# Reading the interface of a nanobody against a Pseudomonas TonB family protein

The target is a TonB family protein from a Pseudomonas ferric siderophore uptake system, possibly a single domain of it: MRRSWEGRVILRIKVLPNGRAGAVEVTKSSGKPVLDEAAVEAVRNWKFIPAKRGDTPIEGFATQTIDFKLPE

The starting binder is a nanobody (VHH): QVQLVESGGGVVQPGRSLRLSCAASGFISGVRKMGWYRQAPGKQRELVASIRIASGTINYADSVKGRFTISRDNSKNTMYLQMNSLKPEDTAVYYCAKIIRYRLWEIFYWGQGTQVTVSS

Co-folded model of the target and the binder:
Amino acid sequence: MRRSWEGRVILRIKVLPNGRAGAVEVTKSSGKPVLDEAAVEAVRNWKFIPAKRGDTPIEGFATQTIDFKLPE
Amino acid sequence: QVQLVESGGGVVQPGRSLRLSCAASGFISGVRKMGWYRQAPGKQRELVASIRIASGTINYADSVKGRFTISRDNSKNTMYLQMNSLKPEDTAVYYCAKIIRYRLWEIFYWGQGTQVTVSS
């Protein structure tokens, strides 16, 4: 039962110059739509360090693995 | 760009020491714990050491107690793992992690890993 609510999602995230996530793509699905959607929603609330050209922030991409586990 | 970057891994002889660093950047809301995990080939990723952010409570796996020390430098947003008296069974890829509460889950945000090899 608990294993059906756990999983791994791999995302490709466009990181905007302000540090927020732009487009978020699921590159490897957990096999569970609810976890894939939760992973995308969670990273939109995060703030990343943007790529820079010199001191100027620019957009870039990050690959992120998100593991969902139930608390013990 | 990776938000958690491990460094300090390498190849060392048994009995020697290594110090791993995990530089964190950006903000992730709701981080409850930070920690070090390791994964040997063909094995599950396992906890090595963790720190609860609010209380500062530290937890170690039994296999590393007395040999490894986890610490943080908040001014540098960096977490460390001092590994003393290294043994061949400590050989693994070491990952730092931030652990976040999200709804009913703990979400593990992993770094890329750094290899530690202990061999003669």

The site includes a target strand running from Phe61 to Lys69, a helix carrying Leu35, Ala38 and Ala42, and a loop stretch from Trp46 to Ile49. The binder's CDR3 pairs with the strand through backbone hydrogen bonds and reaches toward the helix, while its CDR1 meets the loop. Numbering is sequential along each chain and follows no antibody scheme.

All structures and binding effects here are computed rather than measured, so they may be mistaken.

## 1. p.Gly26Val

The predicted effect of p.Gly26Val in CDR1 is positive, and this variant becomes the running best. Glycine only grazes target Lys47 and Ile49, whereas valine rests against target Trp46 and Phe48. A small hydrophobic side chain plausibly fills space beside those rings.

Elsewhere, binder Gln1 and Trp110 gain backbone hydrogen bonds to the target strand and some CDR3 packing is lost, so the benefit may not be purely local.

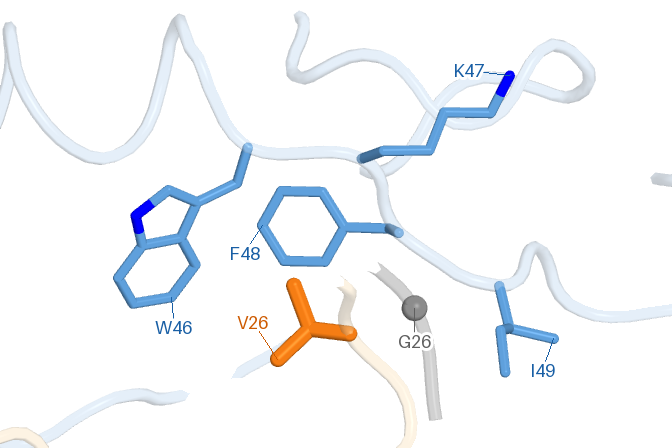
The p.Gly26Val site, with the old residue in gray, the new one in orange, and target Trp46, Lys47, Phe48 and Ile49 in blue. In every panel, a dashed line is a polar contact in that particular model; the discussion ignores those that don't recur across predictions.

## 2. p.Ile28Leu

In CDR1, p.Ile28Leu is computed to be neutral, so isoleucine stays. Both isomers lie against target Trp46. Binder Tyr102 shifts from target Ala38 to Ala42, binder Ser25 picks up target Ile49, and binder Trp105 loses its packing with target Lys69 and Leu70. These gains and losses may roughly cancel.

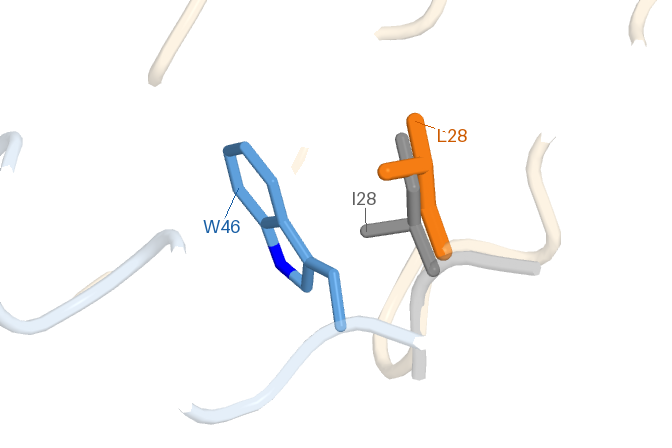
The p.Ile28Leu mutation beside target Trp46.

## 3. p.Trp105Leu

The CDR3 mutation p.Trp105Leu is predicted to be harmless, but brings no gain and is not kept. Leucine retains contact with target Phe68, Lys69 and Leu70. It gives up target Leu35 and, having no side-chain donor, the hydrogen bond to the backbone of target Trp5. The shared hydrophobic contacts seem to be what matters most here.

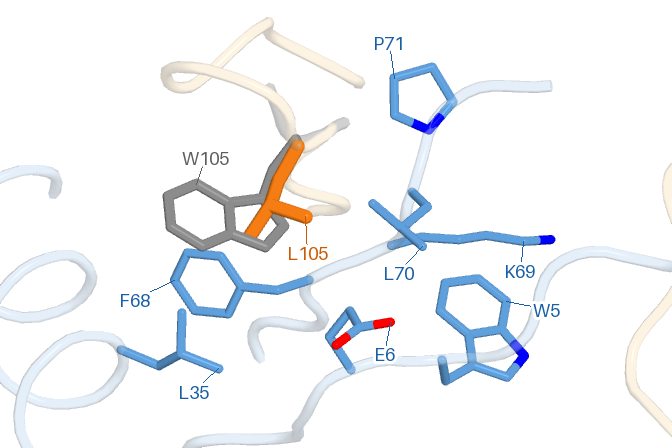
The p.Trp105Leu mutation among target Trp5, Leu35, Phe68, Lys69 and Leu70.

## 4. p.Phe108Leu

With p.Phe108Leu in CDR3, the variant underperforms the running best in silico. Like phenylalanine, leucine bonds to target Asp67 through its backbone and leans on target Lys69, so its own contacts do not explain the drop. Further away, binder Gln1, Gln3 and Trp105 lose contacts with target Thr63, Ala62 and Lys69, respectively, suggesting a subtly different seating.

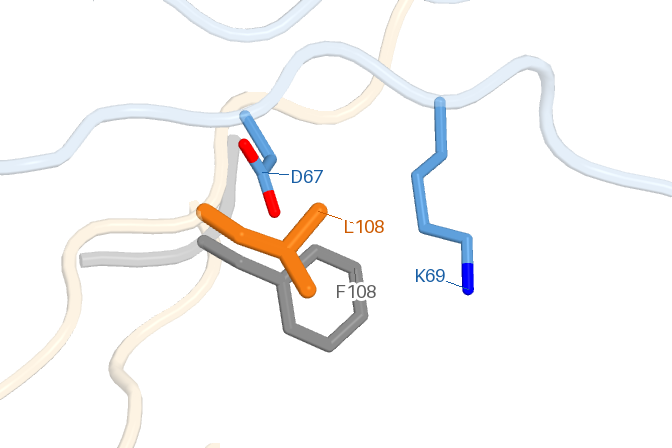
The p.Phe108Leu mutation with target Asp67 and Lys69.

## 5. p.Phe108Asn

At the same position, p.Phe108Asn is expected to reduce affinity, and phenylalanine stays. The backbone bond to target Asp67 survives, but the short polar side chain no longer covers target Lys69. Binder Trp110 also loses its backbone bond to target Thr65, and new CDR3 packing elsewhere apparently fails to compensate. A flat ring may suit the lysine's long aliphatic stem better than either asparagine or leucine.

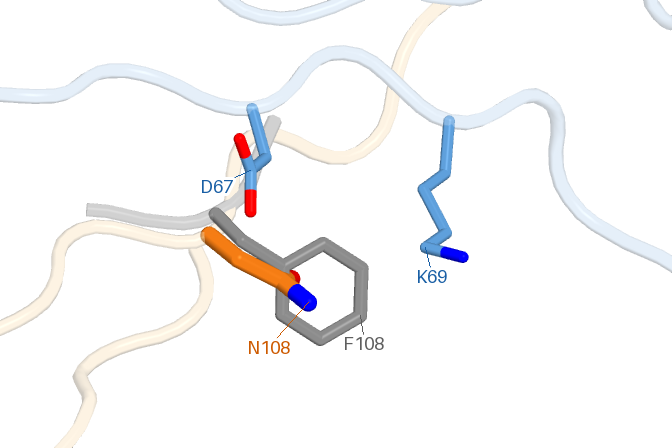
Target Asp67 and Lys69 next to p.Phe108Asn.

## 6. p.Glu106Trp

Predicted binding is essentially unchanged by p.Glu106Trp in CDR3, and the running best keeps glutamate. Either residue makes a backbone hydrogen bond with target Lys69 and sits against target Pro71. Since such different side chains do equally well, the main chain probably does much of the work, and the negative charge looks dispensable.

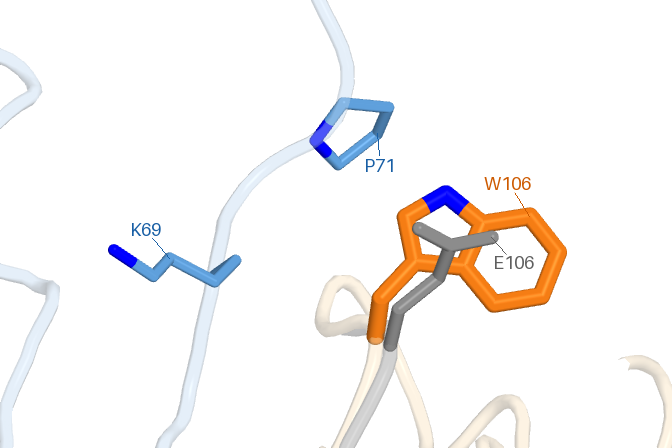
The p.Glu106Trp mutation near target Lys69 and Pro71.

## 7. p.Ile28Glu

Back in CDR1, p.Ile28Glu is computed to be unfavorable and is dropped. Isoleucine touches target Trp46, while glutamate finds no lasting partner. Neighboring binder Phe27 loses its backbone bond to target Lys47, and the binder's N-terminal contacts rearrange. A carboxylate is likely a poor replacement for hydrocarbon beside the tryptophan ring.

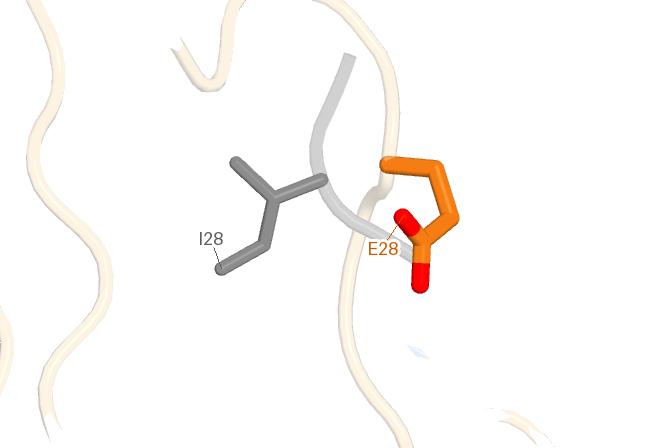
The p.Ile28Glu mutation, with the old binder overlaid on the new pose and no target residue near enough to draw.

## 8. p.Tyr109Phe

The CDR3 mutation p.Tyr109Phe is expected to enhance affinity greatly, giving a new running best. Both rings nestle against target Trp46, Gln64 and Ile66, so the contacts alone do not account for the gain.

One possible reason is desolvation. The tyrosine hydrogen-bonds to target Gln64 in the starting design, but not steadily once binder Val26 is present. Burying a hydroxyl without a partner is costly, and phenylalanine would avoid that cost.

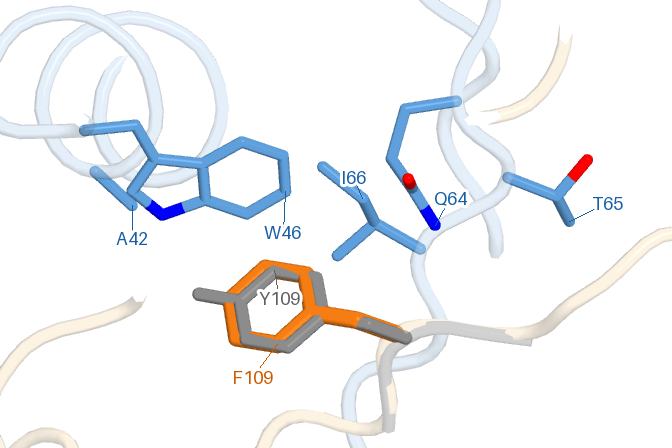
The p.Tyr109Phe mutation surrounded by target Ala42, Trp46, Gln64, Thr65 and Ile66.

## 9. p.Ile28Phe

For p.Ile28Phe, the predicted effect is strongly negative, so isoleucine remains. The ring still reaches target Trp46, and binder Tyr102 gains a hydrogen bond to target Glu41. However, binder Trp105, Glu106 and Trp110 lose packing with target Lys69, Pro71 and Thr65, respectively. Extra bulk in CDR1 may disturb how the binder lies along the strand.

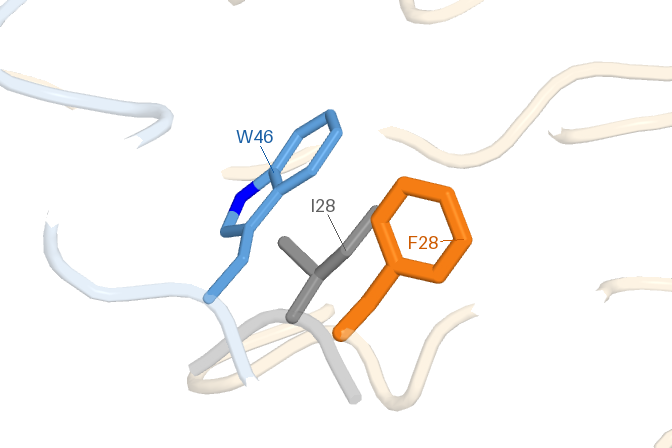
Target Trp46 alongside p.Ile28Phe.

## 10. p.Tyr102Trp

The variant carrying p.Tyr102Trp in CDR3 outperforms the running best in silico and replaces it. Tyrosine contacts target Ala38, whereas tryptophan spans target Ala38 and Phe68. Binder Phe109 also gains contact with target Ala42. The larger indole appears to bridge hydrophobic surfaces on the helix and the strand.

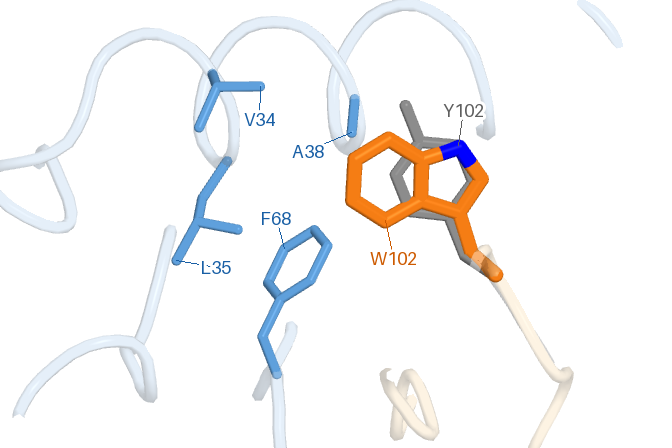
The p.Tyr102Trp mutation with target Val34, Leu35, Ala38 and Phe68.

## 11. p.Phe27Gln

In CDR1, p.Phe27Gln makes no appreciable difference to predicted affinity and is not carried forward. The backbone hydrogen bond with target Lys47 persists, and glutamine adds some packing against that residue. This position seems to contribute mainly through its backbone, with no need for a ring.

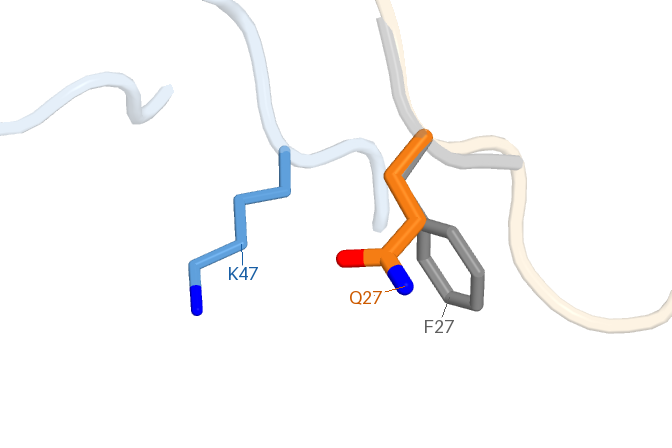
The p.Phe27Gln mutation next to target Lys47.

## 12. p.Ile107Arg

Introducing p.Ile107Arg into CDR3 is predicted to be very harmful, and the running best stands. Arginine touches target Phe68 as isoleucine does, but binder Trp105 loses its hydrogen bond to target Trp5. Variant 3 loses that bond without penalty, so the likelier problem is a long, charged side chain in hydrophobic surroundings.

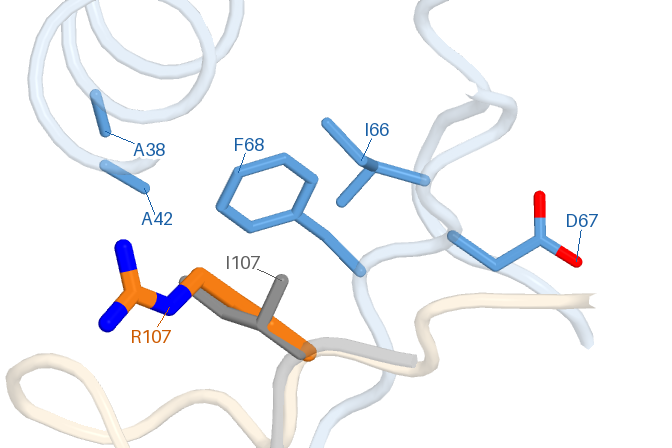
The p.Ile107Arg mutation among target Ala38, Ala42, Ile66, Asp67 and Phe68.

## 13. p.Phe108Met

The p.Phe108Met variant underperforms badly in silico and is set aside. Methionine preserves the backbone bond to target Asp67 but loses the packing against target Lys69. Binder Trp102 also trades target Phe68 for Glu41 and Ala42 on the helix. Taken with the leucine and asparagine results, this suggests that the ring's shape matters and hydrophobicity alone is insufficient.

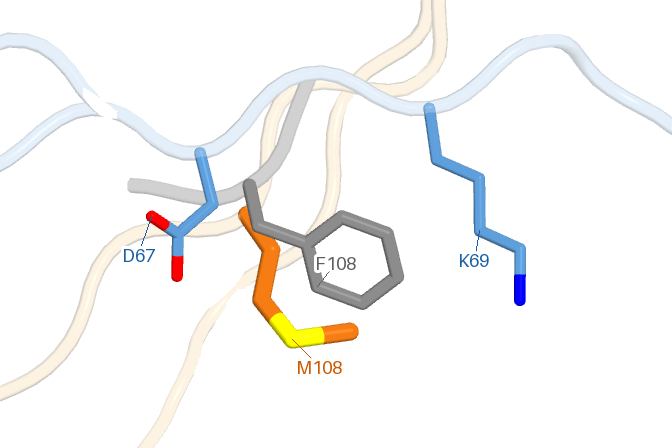
The p.Phe108Met mutation beside target Asp67 and Lys69.

## 14. p.Arg103Phe

The computed effect of p.Arg103Phe in CDR3 is negligible, so arginine stays. Although it forms a salt bridge with target Glu41 in the starting design, in the running best it merely brushes target Val34. Phenylalanine makes no consistent contact, which fits a position at the margin of the interface.

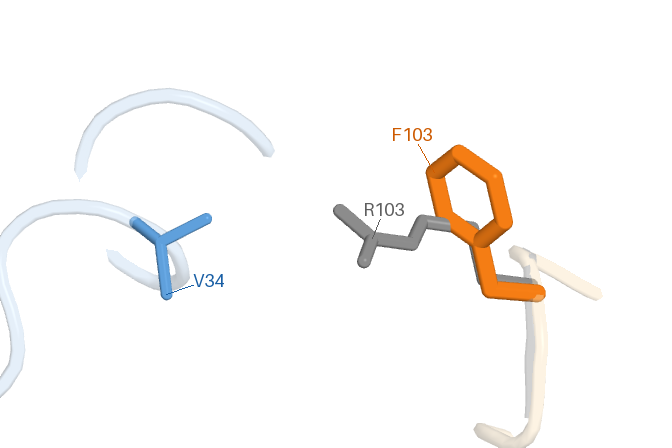
The p.Arg103Phe mutation and target Val34.

## 15. p.Ile28Leu

Repeated in a binder that now carries Trp102 and Phe109, p.Ile28Leu is computed to be highly unfavorable and is not kept. Leucine still meets target Trp46, but binder Val26 loses that contact. Binder Trp102 also leaves target Phe68 and binder Trp105 leaves target Lys69, though some new contacts form.

The same mutation is neutral in variant 2. Perhaps the interface now fits more closely and tolerates less change in side-chain branching. A neutral result in one background need not transfer to another.

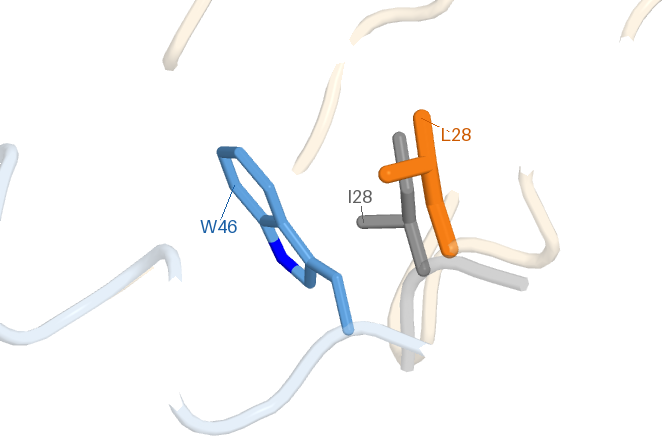
Target Trp46 with the p.Ile28Leu mutation.

## 16. p.Glu106Arg

The charge reversal p.Glu106Arg is expected to reduce affinity, leaving the running best unchanged. Arginine keeps the backbone bond with target Lys69 but exchanges packing against target Pro71 for a hydrogen bond to the backbone of target Leu70. Because tryptophan is tolerated here, losing the acid is unlikely to be the cause. The missing proline contact or a positive charge near target Lys69 is more plausible.

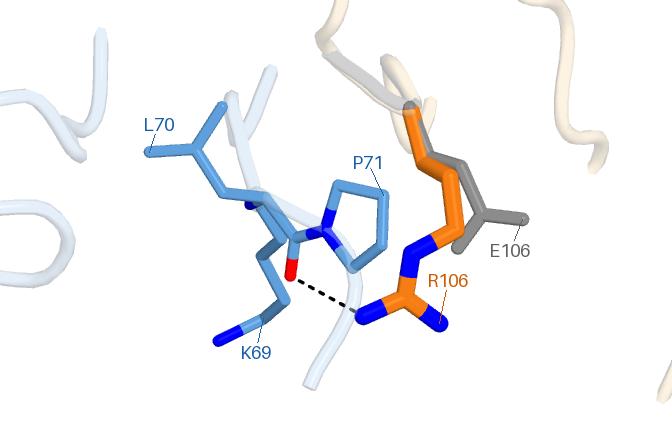
The p.Glu106Arg mutation near target Lys69, Leu70 and Pro71.

## The overall best design

The best variant combines p.Gly26Val + p.Tyr102Trp + p.Tyr109Phe. It far outperforms the start in silico, and its interface is confidently predicted.

Its sequence is: QVQLVESGGGVVQPGRSLRLSCAASVFISGVRKMGWYRQAPGKQRELVASIRIASGTINYADSVKGRFTISRDNSKNTMYLQMNSLKPEDTAVYYCAKIIRWRLWEIFFWGQGTQVTVSS

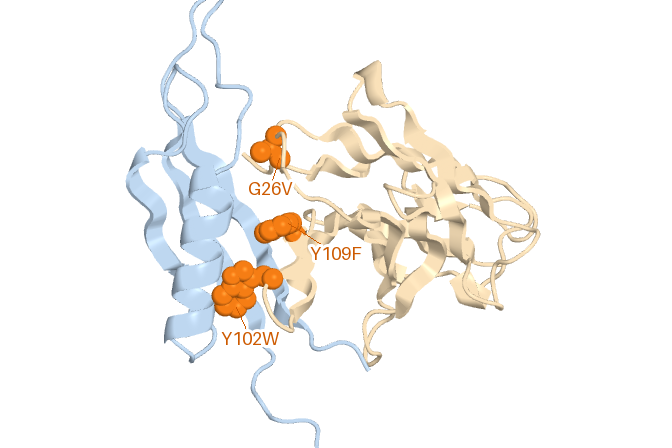
The final complex, with the target in pale blue, the binder in pale orange and the side chains that differ from the start as orange spheres.

## What this target wants from a binder

The predictions favor backbone pairing supported by well-fitted hydrophobic side chains. Binder residues 106, 108 and 110 pair with target Lys69, Asp67 and Thr65, while binder residues 25 and 27 pair with target Ile49 and Lys47.

Around target Trp46, the preferred binder residues are valine at 26, isoleucine at 28 and phenylalanine at 109. Near target Phe68, they are tryptophan at 102, isoleucine at 107 and either tryptophan or leucine at 105. Binder position 108 does best with phenylalanine against target Lys69. Positions 27 and 103 look more permissive, though each has only one substitution as evidence.

On the binder, the predictions argue against charge at 28 or 107, arginine at 106, a tyrosine hydroxyl at 109 and loss of the ring at 108. Even hydrophobic replacements for Ile28 are best avoided, since shape appears to matter there as much as chemistry.